# Substitutions in a minibinder against a mycobacterial DNA repair methyltransferase

The target is methylated-DNA--protein-cysteine methyltransferase from Mycolicibacterium paratuberculosis.

Target sequence: MIEYRTVDSPIGLLTLAGRDPVLTNLRMVDQTYEPSRTGWTENPRAFAGAVEQLGAYFAGELTEFDIELDLRGSEFQRRVWRALQTIPYGETRSYGEIAEQIGAPGAARAVGLANGHNPIAIVVPCHRVIGASGKLTGYGGGLDRKQTLLALERRHSPASLTLFD

Starting binder sequence: MEMTPIEKELYYAALLVKQAIRNYRRAVRRGASSRRLRRAARAVIRAYRRFEREYREALAEGAPISPKLREAFEKQLREARELIRELRQ

All structures here, and all verdicts on whether a substitution strengthens, weakens or preserves binding, are computed rather than measured.

## The binder's second helix

In round 1, L59→R is expected to leave binding about as it is. Position 59 lies in the binder's second helix, and neither leucine nor arginine makes a lasting contact with the target there, which probably explains why so large a change in chemistry matters so little. The parent, meaning the best design so far, is still the starting sequence.

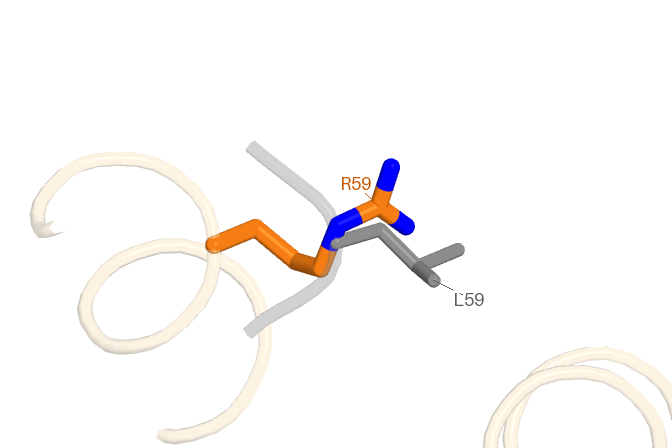
L59→R, with no target residue near enough to draw; close-ups show the old side chain in gray, the new one in orange and target residues in blue. In every panel, a dashed line is a polar contact in that particular model; some don't hold up in repeat predictions, and the text doesn't count them.

## Around the target's C-terminal tail

Under L15→Q/A72→Y, in round 2, predicted affinity moves downward. In the parent, L15 on the binder's first helix nestles among target P158, L161, T162 and L163, while A72 on the third helix lies against target L163 and F164. The variant cannot be placed reliably on the target, so its contacts are unknown. Glutamine brings a polar amide into a largely hydrophobic patch and tyrosine needs far more room than alanine, so either could be responsible. Both are dropped.

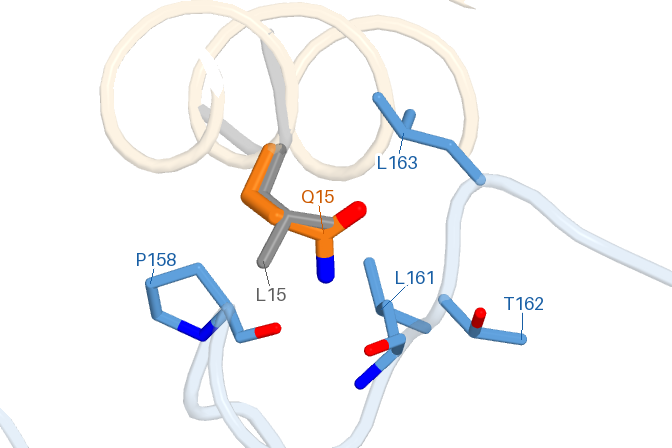
L15→Q, overlaid on the parent's pose, with target P158, L161, T162 and L163.

For L15→Y, in round 3, the model expects binding to fall. This time position 15 changes alone, and again no trustworthy binding geometry emerges. Tyrosine offers plenty of nonpolar surface, but its rigid ring and hydroxyl may not fit where leucine sits between target P158 and L163. The parent keeps L15.

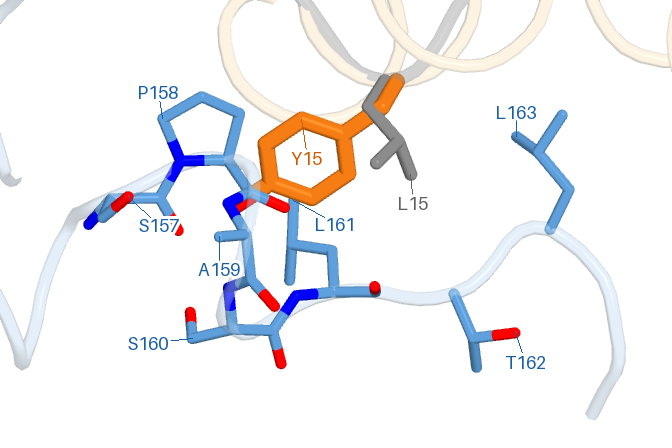
L15→Y, overlaid on the parent's pose, with target residues S157 through L163.

The predicted outcome for Y12→K in round 4, compared with the parent, is a loss. Y12, on the binder's first helix, only grazes target P88, E91 and P158. A lysine might seem a good partner for E91, yet the variant's placement becomes uncertain. Such light contacts do not readily explain the result, though the ring may shelter the edge of the hydrophobic patch. Y12 stays.

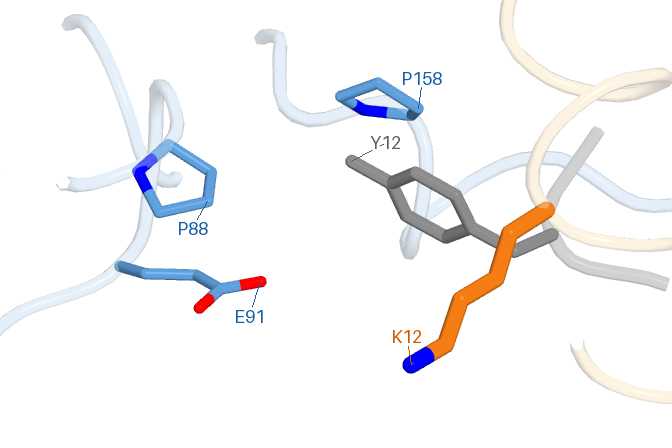
Y12→K with target P88, E91 and P158.

## The tail and the helix carrying E52

Following A14→I/R35→Y in round 5, modelled binding is reduced. These substitutions lie at opposite ends of the interface: binder A14 touches L163 in the target's tail, and binder R35, on the second helix, rests against target E52. Isoleucine could crowd L163, and tyrosine removes a positive charge beside a glutamate. With both changed and no dependable model of the complex, the blame cannot be assigned, and neither is kept.

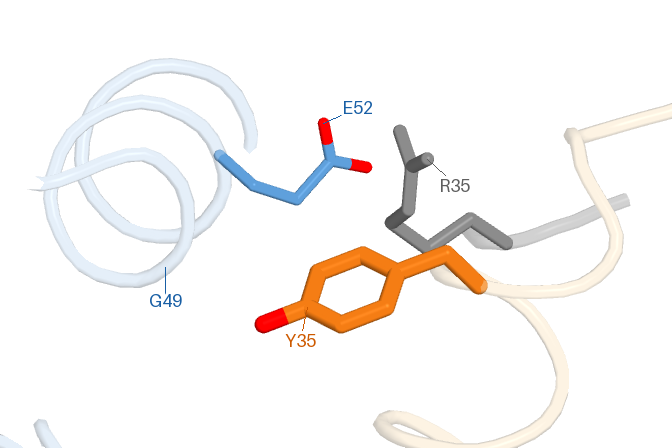
R35→Y with target G49 and E52.

In round 6, R36→K is expected to weaken binding. The binder's R36, also on the second helix, brushes target E52, G55, A56, A59 and E61 without firmly engaging them. Lysine preserves the charge, but the variant has no well-defined position on the target. Positive charge alone is evidently not what this site needs, although the weak original contacts say little about why lysine fares worse. The parent is unchanged.

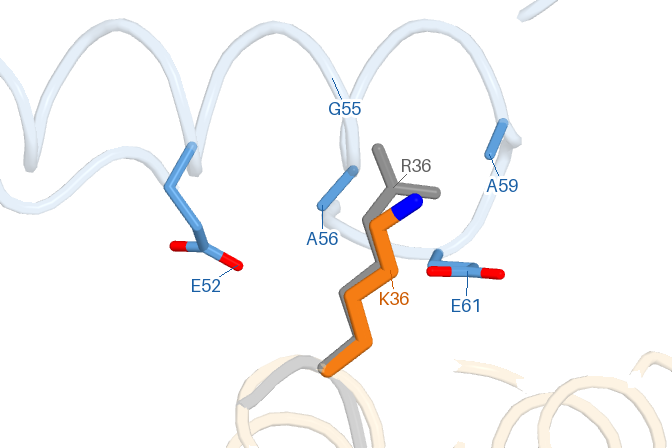
R36→K, overlaid on the parent's pose, with target E52, G55, A56, A59 and E61.

Under Y12→H/K18→E, in round 7, predicted affinity drops sharply. The binder's K18 is closely tied to the target's tail: it lies along L161, hydrogen-bonds to the backbone of T162 and forms a salt bridge with D165. Glutamate could not donate that hydrogen bond and would face D165 with a like charge. This is a plausible cause, but the variant's contacts are unresolved, and histidine also replaces Y12, a position already sensitive on its own. The pair is discarded.

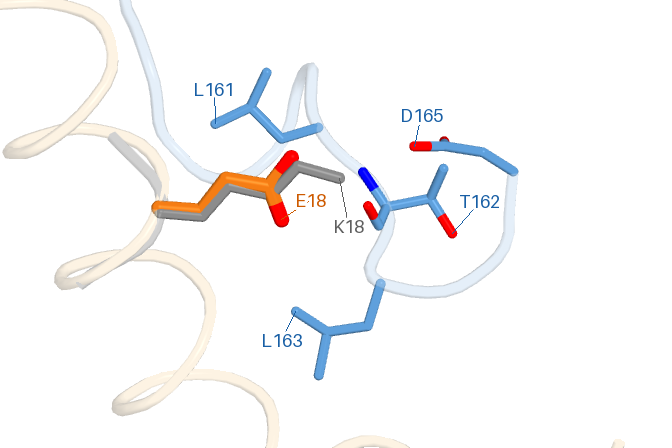
K18→E, overlaid on the parent's pose, with target L161, T162, L163 and D165.

For L15→F, in round 8, the model expects binding to fall. Phenylalanine lacks tyrosine's hydroxyl, yet it too leaves the complex poorly defined. Since both rings are disfavored, the hydroxyl is unlikely to be the whole problem. The hollow formed by target P158 and L161 through L163 seems to select for shape as well as hydrophobicity, and leucine remains.

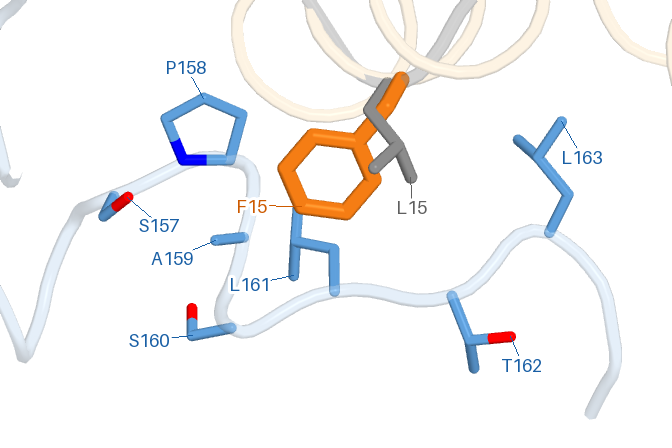
L15→F, overlaid on the parent's pose, with target residues S157 through L163.

The predicted outcome for R36→L in round 9 is a large gain over the parent. Where arginine only skimmed the target, leucine settles against E52, a residue whose side chain has a nonpolar stem as well as a charged tip.

The neighbors shift too. Binder R26 and R30 now lean on target E61, and binder R39 gains a hydrogen bond to the backbone of target E64. In exchange, R35 and R39 stop resting against E52, and R39 loses its salt bridge there. A compact hydrophobic residue may let this end of the binder seat better than either arginine or lysine allows. The L36 design becomes the parent.

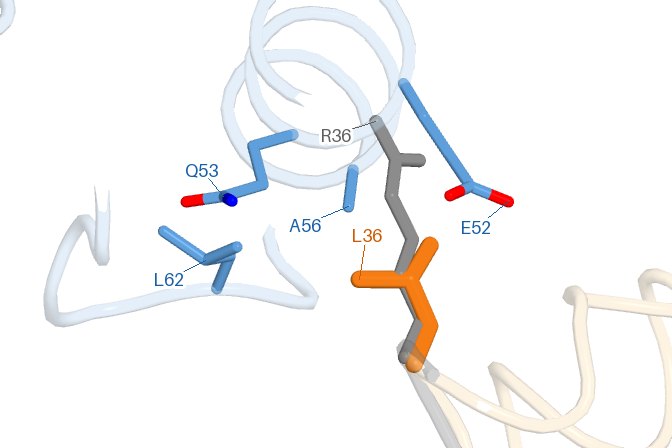
R36→L, with the previous binder overlaid on the new pose, beside target E52, Q53, A56 and L62.

Following Y11→L in round 10, modelled binding is greatly reduced. On the binder's first helix, Y11 hydrogen-bonds to target T162 and to the backbone of L163, while its ring lies against L163 and F164. Leucine retains only the contact with L163, and the binder's M1 also loses touch with F164. Tyrosine appears to hold the tail by combining a broad ring with a polar tip, and leucine supplies neither. Y11 is retained.

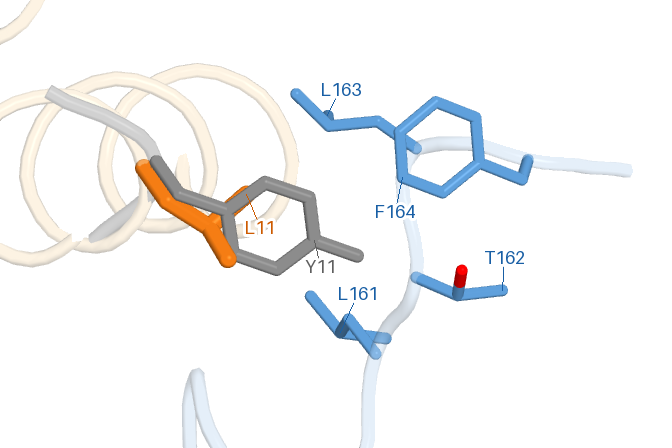
Y11→L with target L161, T162, L163 and F164.

## The acidic loop and the flanks of the interface

In round 11, M1→Y/A43→K is expected to improve binding. At the binder's N-terminus, methionine touches target F164, whereas tyrosine makes no persistent contact. On the second helix, A43 does not engage the target, but lysine reaches E64 in an acidic loop and forms a salt bridge. That new pairing is the more obvious explanation, though neither substitution is tested alone. Both pass into the new parent.

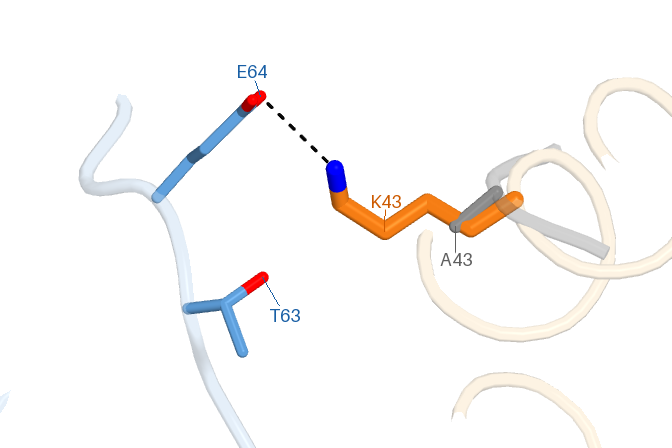
A43→K with target T63 and E64.

Under L15→V/R26→L, in round 12, predicted affinity moves steeply downward. Valine is shorter than leucine and may underfill the hollow in the target's tail. Binder R26, further along the first helix, lies against target E61 and hydrogen-bonds to the backbone of A59, a bond that a leucine side chain cannot make. The variant yields no credible docked arrangement, and the two effects cannot be separated. The parent stands.

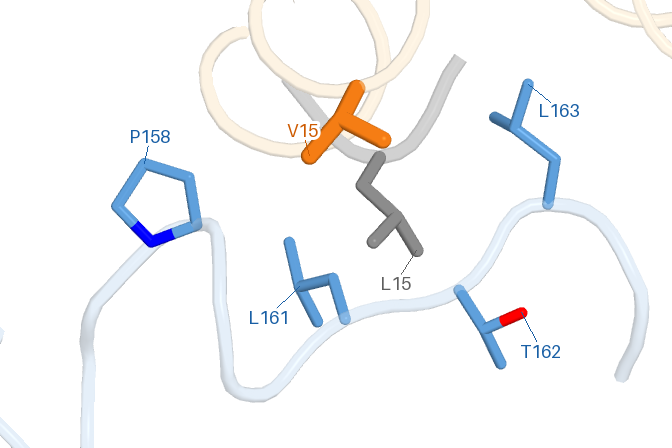
L15→V with target P158, L161, T162 and L163.

For R22→T/L36→K, in round 13, the model expects binding to fall a long way. In the parent, R22 on the first helix only lightly meets target G60, H156 and L161, while L36 sits against target E52. How the variant would bind is unclear. Lysine at 36 has already fared worse than arginine, and leucine far better, so it is the likelier culprit. Threonine, which is less at home in a helix than arginine, may contribute too. Neither is carried forward.

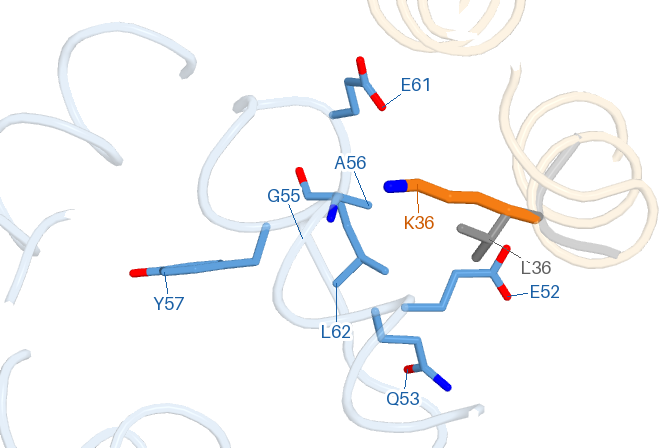
L36→K, overlaid on the parent's pose, with target E52, Q53, G55, A56, Y57, E61 and L62.

The predicted outcome for K43→A/L69→V in round 14 is a heavy loss relative to the parent. Alanine cannot form the salt bridge with target E64, and valine shortens a side chain on the binder's third helix that supports target F164. The model no longer settles on a convincing complex. Because an earlier parent docked with alanine at 43, L69→V may well share in the damage, but it is not isolated. K43 and L69 both stay.

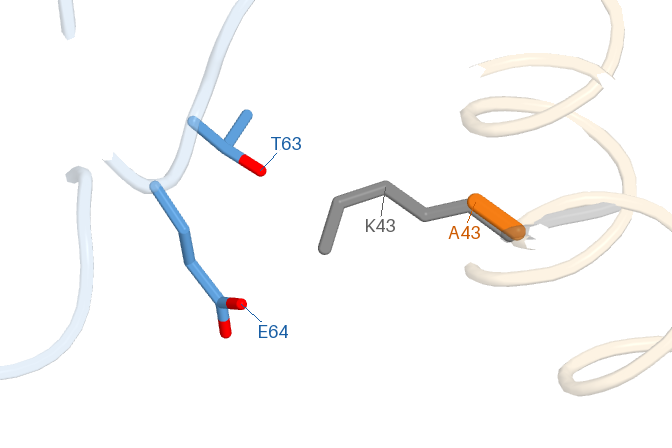
K43→A, overlaid on the parent's pose, with target T63 and E64.

Following N23→A in round 15, modelled binding is enhanced. Asparagine and alanine both touch target E61 from the binder's first helix. With the smaller residue in place, binder A27 also meets E61, R30 meets target A59, and R22 rests on target L161. Meanwhile, binder R26 gives up its hydrogen bond to the A59 backbone, and R39 no longer leans on target D66. Alanine favors helices and takes little room, so it may let this helix lie closer to the loop. The substitution is kept.

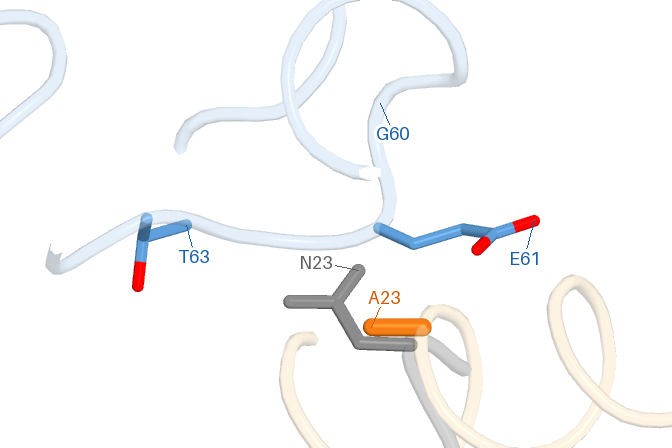
N23→A with target G60, E61 and T63.

## The whole interface

The best design overall carries M1→Y/N23→A/R36→L/A43→K. It is predicted to bind far better than the starting design, and its interface is modelled with confidence.

Final binder sequence: YEMTPIEKELYYAALLVKQAIRAYRRAVRRGASSRLLRRAARKVIRAYRRFEREYREALAEGAPISPKLREAFEKQLREARELIRELRQ

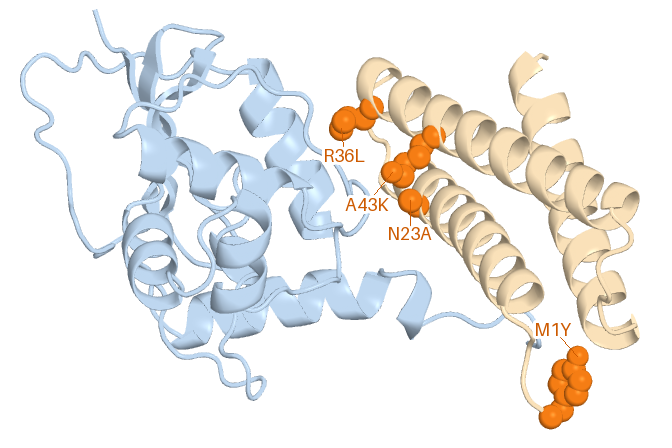
The final complex, with the target in pale blue, the binder in pale orange and the side chains that differ from the start as orange spheres.

At the target's tail, the predictions favor a closely fitted hydrophobic surface with a few polar anchors. Binder Y11 supplies a ring and hydrogen bonds, L15 fills the hollow between target P158 and L163, and K18 pairs with target D165. Binder A14, L69, A72 and F73 surround target L163 and F164, while Y12, L16 and Q19 cover target P158.

Along the target's E52 helix and acidic loop, the predictions favor compact nonpolar residues at close range, with long basic ones around them. Binder L36 lies on target E52 and A56, and binder A23 and A27 lie against target E61. The binder's R30, R35 and R39 form salt bridges with target E61, E52 and D66, respectively, and R26 hydrogen-bonds to target H156 and the G60 backbone. In this last model, binder K43 hydrogen-bonds to target T63 instead of pairing with E64.

The clearest things to avoid, according to single substitutions, are aromatic rings at binder position 15, leucine at 11, lysine at 12 and a basic residue at 36. Reversing the charge at 18 or shortening the side chains at 15, 26 or 69 also looks unfavorable in the predictions, but that evidence comes only from paired substitutions.